The starting design is an antibody Fv directed at a PilZ domain-containing protein from a Gammaproteobacteria bacterium, and it has no dependable modelled position on that target. Every structure and every verdict on binding here comes from prediction rather than experiment.

Target sequence: MQMSATENSTQEMRGHSRVEVSEVIRVINRQTGMELGRLVNISDEGFMLLGSQPVSEDNILQLSLEFESGENNTSPIQIGVESLWCHSSNDQTQYWSGFYIIDISDEDLERVRHLTG

Starting design: VH: EVQLQESGPSLVKPSQTLSLTCSVTGDSVTSDFWSWIRKFPGNKLEYMGYIGLRGRTYYHPSLKSRISITRDTSKNQYYLQLNSVTTEDTATYYCASTKHYVWGAGTTVTVSS VL: DIVLTQSPATLSVTPGDSVSLSCRASQSVEIFLHWYQQKSHESPRLLIKYTNERESGIPSRFSGSGSGTDFTLSINSVETEDFGMYFCQQTFLEPPTFGGGTKLEIK

Computed backbone of the complex, before any changes:
Amino acid sequence: MQMSATENSTQEMRGHSRVEVSEVIRVINRQTGMELGRLVNISDEGFMLLGSQPVSEDNILQLSLEFESGENNTSPIQIGVESLWCHSSNDQTQYWSGFYIIDISDEDLERVRHLTG
Amino acid sequence: EVQLQESGPSLVKPSQTLSLTCSVTGDSVTSDFWSWIRKFPGNKLEYMGYIGLRGRTYYHPSLKSRISITRDTSKNQYYLQLNSVTTEDTATYYCASTKHYVWGAGTTVTVSS
Amino acid sequence: DIVLTQSPATLSVTPGDSVSLSCRASQSVEIFLHWYQQKSHESPRLLIKYTNERESGIPSRFSGSGSGTDFTLSINSVETEDFGMYFCQQTFLEPPTFGGGTKLEIK
């Protein structure tokens, strides 16, 4: 399991870090078609969303990250995830949910890394 | 009842590599984001990085050129390697669990000639 | 990196006093602000997570409040066991960062 430092370059590690997203990205459950919320931060390990309803922990979900209409040439990112935690806002009108990414194509993983820019 | 314990040398010479081990009990090293954090003299805390569930790592940008975090699932341990240390790396080093918010007891490493 | 600024750096009080410790973030961290206590020769102990959620086993005299960029840890009627260092931490963005700490000491 030993990787060289060059395989974990600064650019790749920053692309792996969880950073705030600058655009509106909707998180859709692909099995139900329902919107879970909007993307708040993301890395290639996982992400956080904010929605109006709780998400049950410890579930495997198939999700689609769908970009706001201002990016006409941007296809959705398809990912398989495990729901890790869910926490209500102070006034309990919103729910934060955290996810671990367990299945993503190499192409879409690279797209995730660029969302941090 | 998750417990973490750091081990390794207490004294390292400048330009050498600092190597530390975190032994985890009560949870699997593959079930969390496992972190290294250090506290400098003067009580400043610095988050160094983690190794995640699939074995991917995150490193603080200021350390990226000389840090490595790895794990051994058969021993339920994860490791810190910090290359080319200087006296500015003198600190107490902690391993920590993200989902349990539990820290190890810490190990003080002095970098001195 | 998100900078957390804790104030005051040192707070000298008599047991029984009520105190407030401040943590201000350089940009919003939403609710992802946590408070730790560290006594001499001990590892940090989580007190409050997600701004205001008291960790199991933490006395009710500890409470957290705030949101976004301004956060407060309150201790009602300080006890002698409460003296030590207090750190805030944000986990909203990577890298997670810590404040510089507030030392709570006996007057």
């Amino acid at each position: 399991m030993q990787m060289s430092a060059t395989e974990n370059s600064t650019q790749e590690m920053r692309g792996h870090s969880r950073v705030e997203v600058s655009e509106v990205i909707r998180v859709i459950n692909r099995q139900t078609g329902m919107e879970l919320g909007r993307l708040v931060n993301i890395s290639d390990e996982g992400f956080m969303l904010l929605g109006s309803q709780p998400v049950s922990e410890d579930n495997i979900l198939q999700l689609s990250l769908e970009f706001e209409s201002g990016e006409n040439n941007t296809s959705p990112i398809q990912i398989g995830v495990e729901s890790l935690w869910c926490h209500s806002s102070n006034d309990q009108t919103q729910y934060w949910s955290g996810f671990y990414i367990i299945d993503i194509s190499d192409e879409d993983l690279e797209r995730v890394r660029h969302l941090t820019g | 009842e998750v417990q973490l314990q750091e081990s390794g040398p207490s004294l390292v010479k400048p330009s050498q590599t600092l190597s530390l081990t975190c032994s985890v009990t009560g949870d699997s090293v593959t079930s969390d984001f496992w972190s290294w954090i250090r506290k400098f003299p003067g009580n400043k805390l610095e988050y160094m990085g983690y190794i995640g569930l699939r074995g991917r790592t995150y490193y603080h940008p200021s350390l990226k050129s000389r840090i490595s975090i790895t794990r051994d699932t058969s021993k339920n341990q994860y490791y810190l390697q910090l290359n080319s240390v200087t006296t500015e790396d003198t600190a107490t080093y902690y391993c920590a669990s993200t989902k349990h918010y539990v820290w190890g007891a810490g190990t003080t490493v002095t970098v001195s000639s | 990196d998100i900078v957390l600024t804790q104030s005051p750096a040192t707070l000298s009080v008599t047991p029984g006093d009520s105190v407030s410790l401040s943590c201000r973030a350089s940009q919003s961290v939403e609710i992802f602000l946590h408070w730790y206590q560290q006594k001499s020769h001990e590892s940090p102990r989580l007190l409050i997570k997600y701004t205001n959620e008291r960790e199991s086993g933490i006395p009710s005299r500890f409470s957290g409040s705030g949101s976004g960029t301004d956060f407060t840890l309150s201790i009602n009627s300080v006890e002698t066991e409460d003296f030590g260092m207090y750190f805030c931490q944000q986990t909203f963005l990577e890298p997670p960062t810590f404040g510089g700490g507030t030392k709570l000491e006996i007057k």

Residues are numbered sequentially along each chain, not by an antibody scheme. Binder residues are marked heavy-chain or light-chain, and all others belong to the target. Each trial mutates the current lead and is compared with it.

The first trial makes heavy-chain Tyr50→Leu in CDR-H2, where the tyrosine has no assignable contacts. Computed binding goes down. The complex remains unsettled, so its contacts offer no explanation.

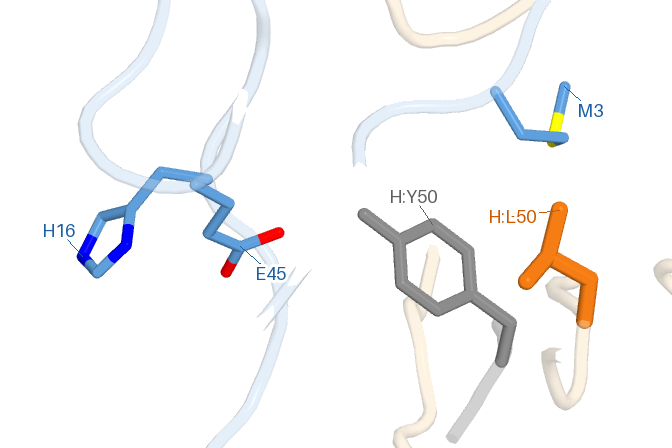
Heavy-chain Tyr50→Leu with target Met3, His16 and Glu45, showing the old side chain in gray, the new in orange and the target's residues in blue. Dashes in these pictures mark polar contacts in a single prediction; the text counts only contacts that most of the models share.

The second trial combines heavy-chain Tyr59→Phe in CDR-H2 with light-chain Phe92→Val in CDR-L3, neither position having known partners. Again computed binding drops. No reliable pose emerges, and the loss cannot be assigned to either mutation.

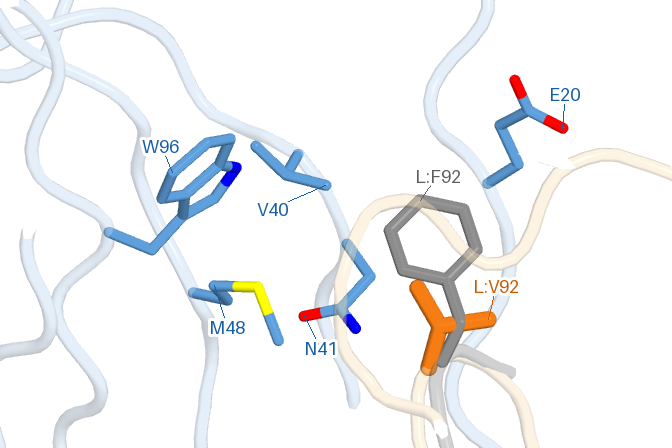
Light-chain Phe92→Val with target Glu20, Val40, Asn41, Met48 and Trp96.

Trial 3 joins heavy-chain Leu53→Phe/Arg56→His in CDR-H2 to light-chain Thr91→Tyr in CDR-L3, all without established contacts. The result is lower computed binding. The added rings leave the placement uncertain, and the starting design remains the current lead.

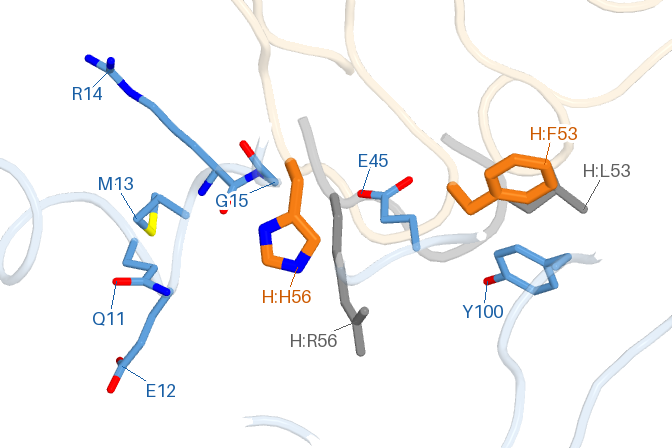
Heavy-chain Leu53→Phe/Arg56→His with target Gln11 to Gly15, Glu45 and Tyr100.

In trial 4, heavy-chain Tyr59→Gly removes a side chain whose partners are still undefined. Computed binding goes up, and the mutation is kept. A pose now emerges in which the glycine just grazes target Met13 and Gly15. Contact so faint explains little, but losing the ring may make room for the target's N-terminal loop.

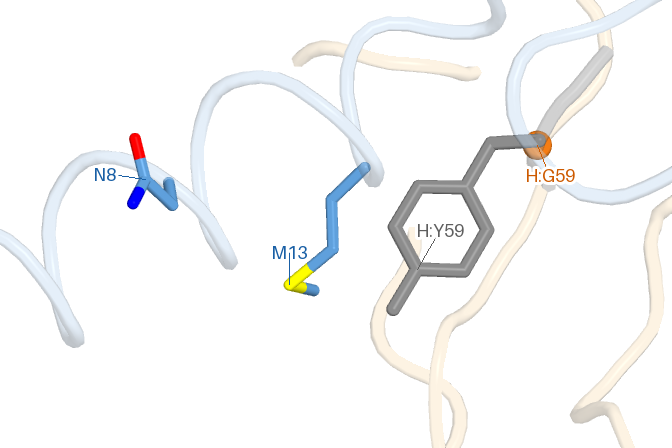
Heavy-chain Tyr59→Gly with target Asn8 and Met13.

Trial 5 tests heavy-chain Leu53→Arg, where the leucine rests against target Tyr100. With computed binding rising, this becomes the current lead. The binder shifts, and the arginine forms a salt bridge with target Asp58 and a hydrogen bond to the Leu84 backbone. Heavy-chain Phe33 and Arg54 leave target Tyr100 for Leu84 and Glu82, respectively. Pairing positive side chains with this acidic region probably accounts for the gain.

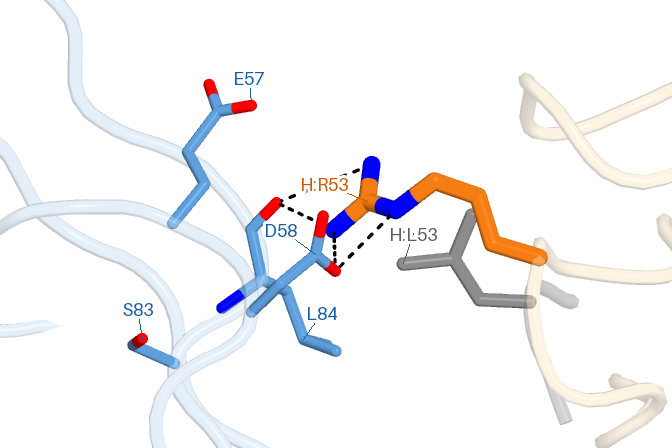
Heavy-chain Leu53→Arg with target Glu57, Asp58, Ser83 and Leu84, the old binder overlaid on the new pose.

Heavy-chain Phe33→Lys, in trial 6, replaces a CDR-H1 ring that lies against target Leu84. Computed binding goes down. In a shifted pose the lysine meets target Tyr100 but also nears the like-charged Arg18. Heavy-chain Arg53 gains a salt bridge to target Glu82 while losing its bond to Leu84, and heavy-chain Arg56 leaves target Tyr100. In this background, the new contacts apparently do not repay those lost.

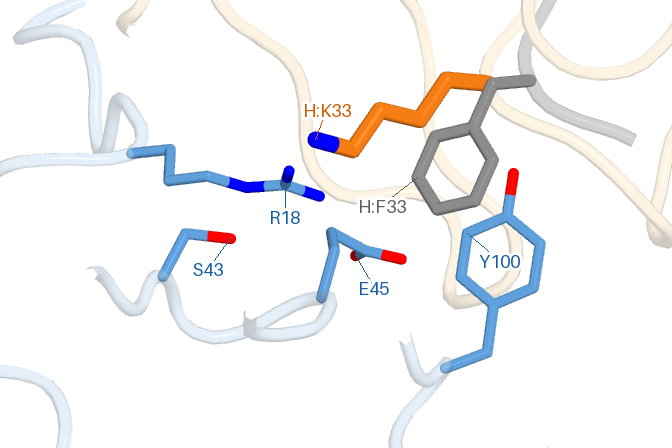
Heavy-chain Phe33→Lys with target Arg18, Ser43, Glu45 and Tyr100, the old binder overlaid on the new pose.

Trial 7 makes light-chain Leu93→Ile/Glu94→Gln in CDR-L3. The leucine touches target Arg18, Val19 and Asn41, while the glutamate pairs with Arg14, makes a backbone hydrogen bond with Ser17 and lies along Arg18. Together the mutations lower computed binding. The pose moves, leaving the isoleucine with only target Arg18 and the glutamine beside Ser4, Thr6 and Glu7. Removing a negative charge from an arginine-bearing loop is a plausible cause, though the leucine's lost packing may also matter.

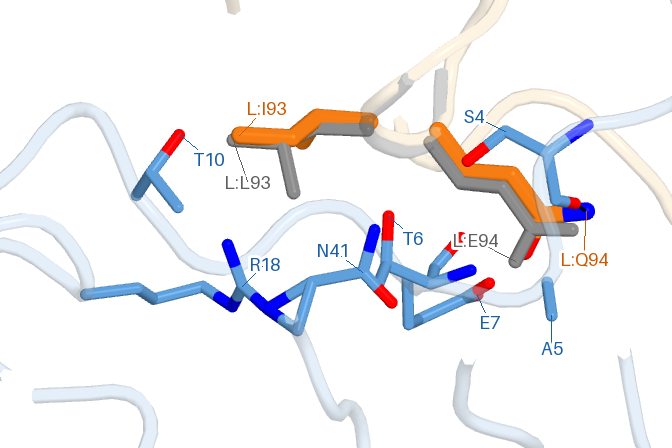
Light-chain Leu93→Ile/Glu94→Gln with target Ser4 to Glu7, Thr10, Arg18 and Asn41, the old binder overlaid on the new pose.

Trial 8 pairs heavy-chain Arg54→Leu with light-chain Glu30→Gln in CDR-L1. The arginine forms a salt bridge with target Glu82, and the glutamate touches Trp96 close to the like-charged Glu20. Computed binding goes up, and both mutations are carried forward. As the binder resettles, the leucine lies against target Tyr100 with a backbone hydrogen bond, and the glutamine retains Trp96. Heavy-chain Phe33 returns to target Tyr100 and heavy-chain Tyr50 bonds to target Glu45, although heavy-chain Arg53 gives up target Asp58. Either relieved repulsion or renewed packing could explain the improvement.

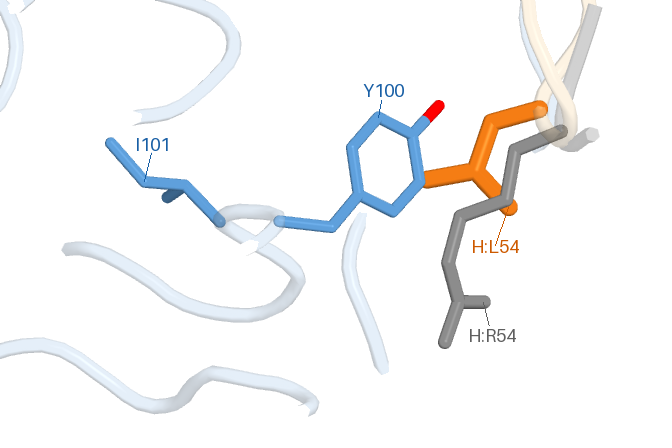
Heavy-chain Arg54→Leu with target Tyr100 and Ile101, the old binder overlaid on the new pose.

Trial 9 combines heavy-chain Phe33→Lys/Thr57→Val with light-chain Phe32→Ala. The heavy-chain phenylalanine contacts target Glu45 and Tyr100, and the CDR-H2 threonine touches Met13 and bonds backbone to backbone with Arg14. The light-chain phenylalanine, in CDR-L1, meets target Met48, Trp85 and Trp96. Computed binding climbs sharply, making this the current lead.

The valine and alanine scarcely reach the target, while the lysine lies against Tyr100 with a backbone hydrogen bond, still near Arg18. In the altered pose, heavy-chain Asp32 bonds to target Tyr100, and heavy-chain Arg53 engages target Glu45 and Ile102. Removing bulk may let the whole Fv seat better. No single mutation can take the credit, and the lysine alone was unfavorable in an earlier background.

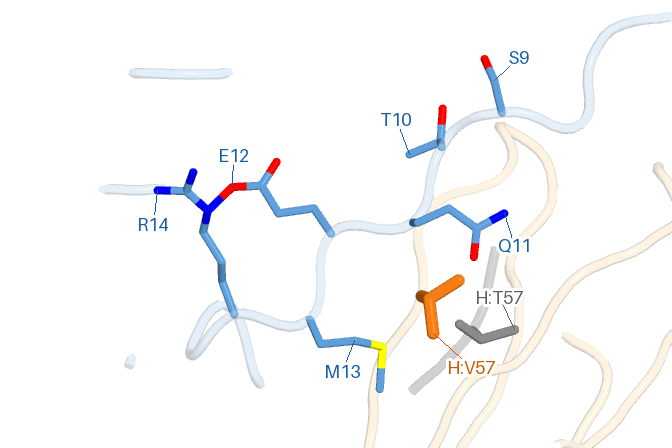
Heavy-chain Thr57→Val with target Ser9 to Arg14.

In trial 10, light-chain Glu94→Trp replaces a residue that now touches target Ser17 and holds Arg18 through a salt bridge and hydrogen bonds to its backbone. Computed binding falls steeply, and the complex no longer has a reliable pose. Like the earlier glutamine, tryptophan lacks the charge that seems to secure this loop, and its bulk may add to the damage.

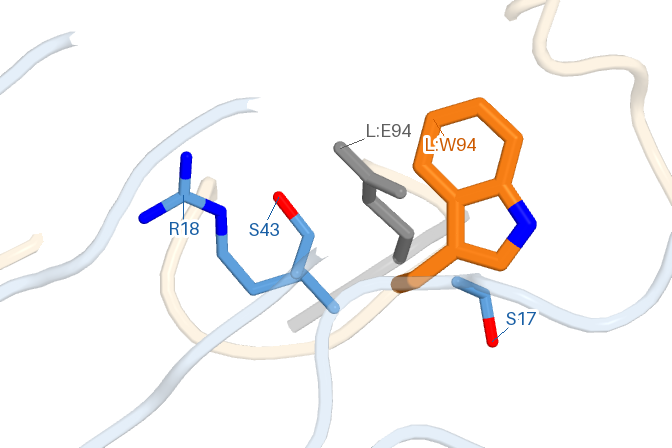
Light-chain Glu94→Trp with target Ser17, Arg18 and Ser43, the variant overlaid on the earlier design's pose.

Trial 11 makes heavy-chain Asp32→Ile in CDR-H1, where the aspartate hydrogen-bonds to target Tyr100. A large drop in computed binding follows. Isoleucine touches the tyrosine but has no polar group to bond with it. Heavy-chain Lys33, Arg53 and Leu54 also lose packing or pairing with target Tyr100, Glu82 and Ile102, respectively, suggesting that the aspartate helps position its neighbors.

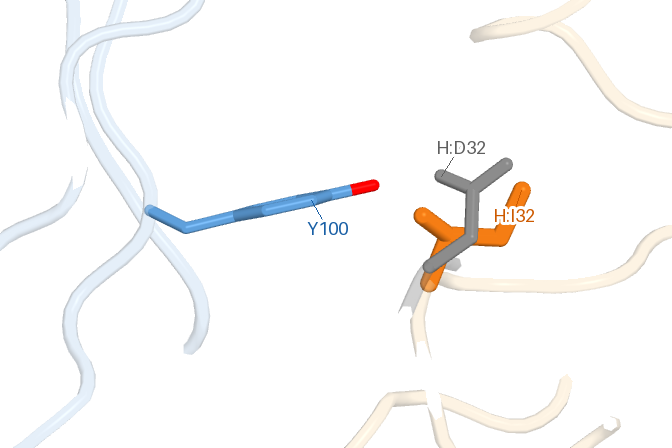
Heavy-chain Asp32→Ile with target Tyr100.

Trial 12 joins heavy-chain Lys33→Phe/Gly55→Asn to light-chain Ala32→Val. The lysine lies on target Tyr100 near Arg18, while the CDR-H2 glycine only brushes Thr10 and the alanine Met48. Computed binding goes down markedly. Each replacement finds target partners: phenylalanine at Glu45 and Tyr100, asparagine at Glu7, and valine at Met48. However, the backbone bond to Tyr100 disappears, and heavy-chain Arg53 and Leu54 both leave target Ile102. The added bulk may disturb the fit more than the local contacts help it.

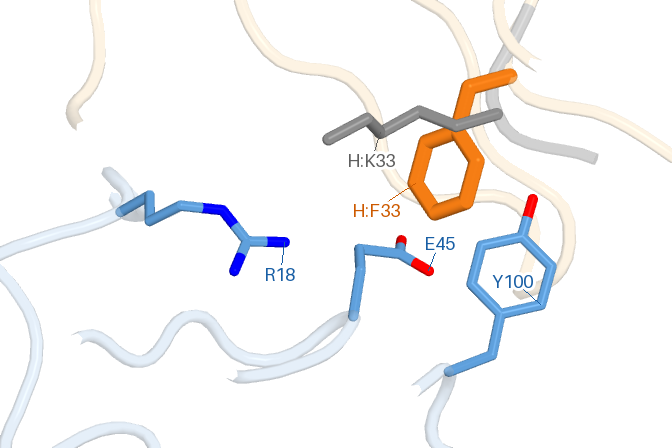
Heavy-chain Lys33→Phe with target Arg18, Glu45 and Tyr100.

Light-chain Phe92→Ser is tested in trial 13. The ring sits against target Glu20, Val40, Asn41 and Met48, and the residue makes a backbone hydrogen bond with Asn41. Computed binding is far lower, and the placement becomes uncertain. A small polar side chain presumably cannot cover this partly hydrophobic patch.

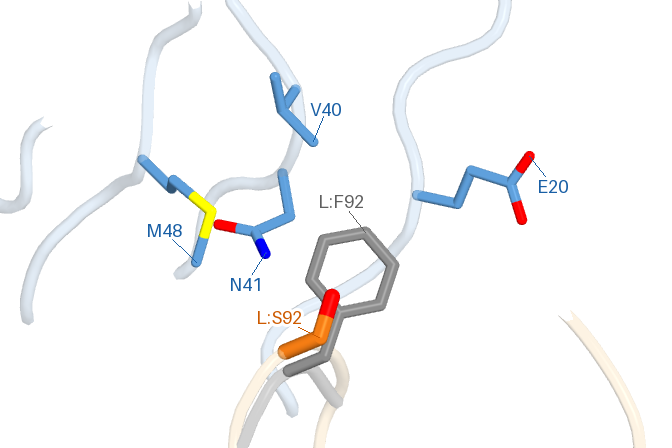
Light-chain Phe92→Ser with target Glu20, Val40, Asn41 and Met48.

Trial 14 combines heavy-chain Arg53→Thr/Val57→Arg with light-chain Phe92→Lys, at that same patch. The original arginine pairs with target Glu82, makes a backbone bond with Glu45 and touches Tyr100 and Ile102, while the valine skims Glu12 and Met13. The combination sends computed binding down heavily. Threonine loses target Glu82 and Ile102, and the new arginine meets Met13. Lysine gains a salt bridge to target Glu20 but abandons Val40 and Met48. That charge pair appears unable to offset the combined losses.

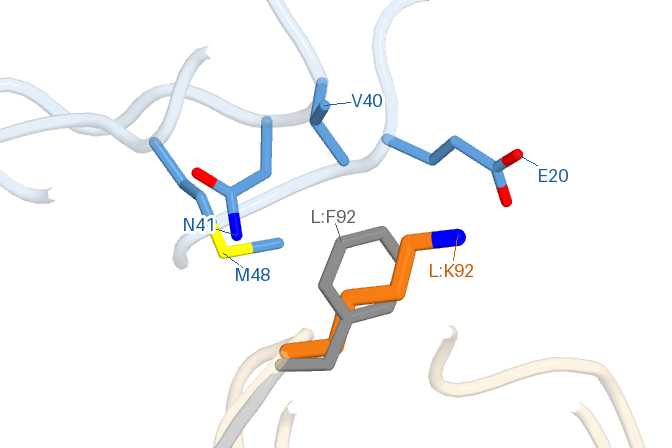
Light-chain Phe92→Lys with target Glu20, Val40, Asn41 and Met48.

Trial 15 makes heavy-chain Val57→Lys with light-chain Asn52→Ser/Leu93→Trp. The valine lies at the edge of target Glu12 and Met13, the CDR-L2 asparagine grazes His87 and Asn90, and the leucine contacts Val19 and Glu20. Computed binding declines substantially. Lysine engages target Gln11, Met13 and Arg14, serine has no lasting partner, and tryptophan keeps the leucine's contacts. The pose shifts, and heavy-chain Lys99 comes away from target Leu84 and Tyr100. Contacts with the N-terminal loop may thus come at the expense of those on the strands.

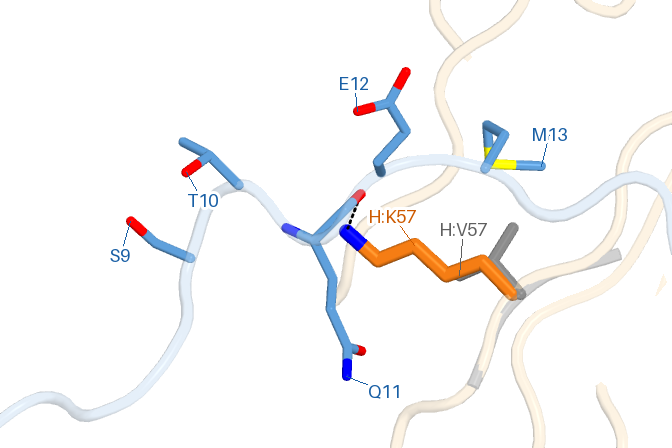
Heavy-chain Val57→Lys with target Ser9 to Met13.

In trial 16, heavy-chain Lys99→Gly in CDR-H3 accompanies light-chain Ile31→Ser/Tyr50→Phe in CDR-L1 and CDR-L2. The lysine pairs with target Glu82 and touches Leu84 and Tyr100. The isoleucine rests against target Trp85, His87 and Trp96, and the tyrosine both contacts and hydrogen-bonds to Trp85 and His87. Computed binding goes down by a wide margin. In a displaced pose, glycine holds nothing steadily, serine just reaches target His87, and phenylalanine touches it without bonding. Losing charge pairing, packing and hydrogen bonds together probably loosens the hold on the strands, though their shares cannot be separated.

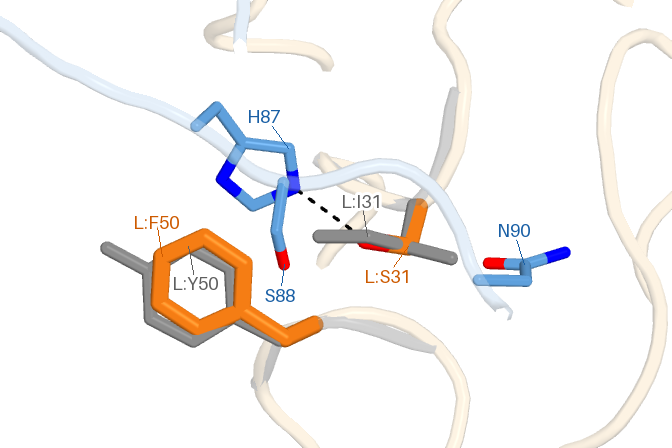
Light-chain Ile31→Ser/Tyr50→Phe with target His87, Ser88 and Asn90, the old binder overlaid on the new pose.

Trial 17 makes heavy-chain Leu54→Tyr/Val57→Glu, replacing a leucine that lies against target Ile102 and a valine that skims Glu12 and Met13. The outcome is much lower computed binding. Tyrosine bonds to the backbone of target Ile101 and Ile102, and glutamate pairs with Arg14. Meanwhile heavy-chain Lys33 loses its backbone bond to target Tyr100, and heavy-chain Arg53 and Arg56 leave target Ile102 and Leu109, respectively. The new polar contacts seem not to repay this disruption.

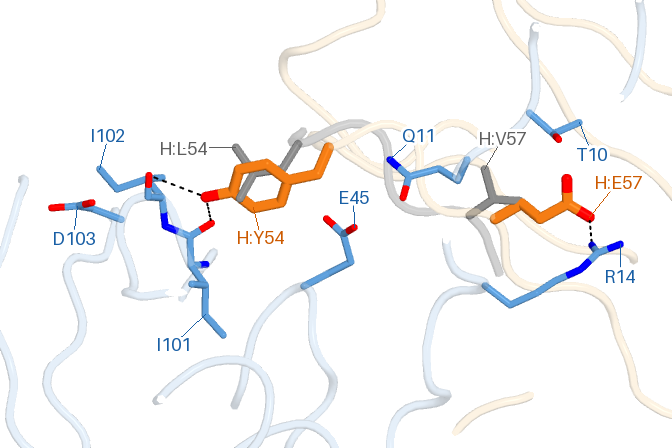
Heavy-chain Leu54→Tyr/Val57→Glu with target Thr10, Gln11, Arg14, Glu45 and Ile101 to Asp103.

The best design overall is therefore that of trial 9, carrying heavy-chain Phe33→Lys/Leu53→Arg/Arg54→Leu/Thr57→Val/Tyr59→Gly and light-chain Glu30→Gln/Phe32→Ala. Its computed binding is far above that of the start, and its interface is predicted with confidence.

Final design: VH: EVQLQESGPSLVKPSQTLSLTCSVTGDSVTSDKWSWIRKFPGNKLEYMGYIGRLGRVYGHPSLKSRISITRDTSKNQYYLQLNSVTTEDTATYYCASTKHYVWGAGTTVTVSS VL: DIVLTQSPATLSVTPGDSVSLSCRASQSVQIALHWYQQKSHESPRLLIKYTNERESGIPSRFSGSGSGTDFTLSINSVETEDFGMYFCQQTFLEPPTFGGGTKLEIK

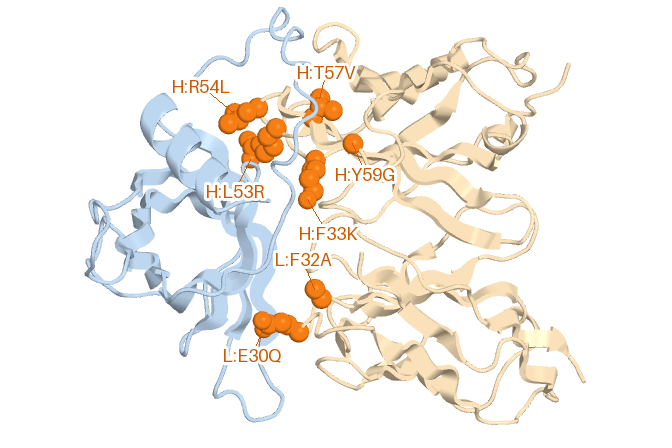
The final complex, with the target in pale blue, the binder in pale orange and side chains that differ from the start as orange spheres.

The predictions favor a binder that grips the target's strands while holding the loop around Arg18. Single mutations give the clearest support for three features: an acidic side chain at light-chain 94 for target Arg18, a large hydrophobic ring at light-chain 92 for target Val40 and Met48, and a hydrogen-bonding side chain such as aspartate at heavy-chain 32 for target Tyr100.

Evidence from contacts and combined mutations also favors long, positive side chains at heavy-chain 53 and 99, which pair with target Glu82 while lying against Tyr100. Heavy-chain Lys33 and Leu54 complete this region at target Tyr100 and Ile102, although the lysine's value appears to depend on its surroundings. Target Trp85, His87 and Trp96 suit a hydrophobic residue at light-chain 31, a tyrosine at light-chain 50 and a neutral polar residue at light-chain 30.

The predictions also prefer little bulk at heavy-chain 59 and, less certainly, at light-chain 32. They disfavor stripping the anchoring side chains or adding peripheral contacts at the cost of those around target Tyr100 and Ile102. Every design with a charged residue at heavy-chain 57 fares poorly, although each carries other mutations too.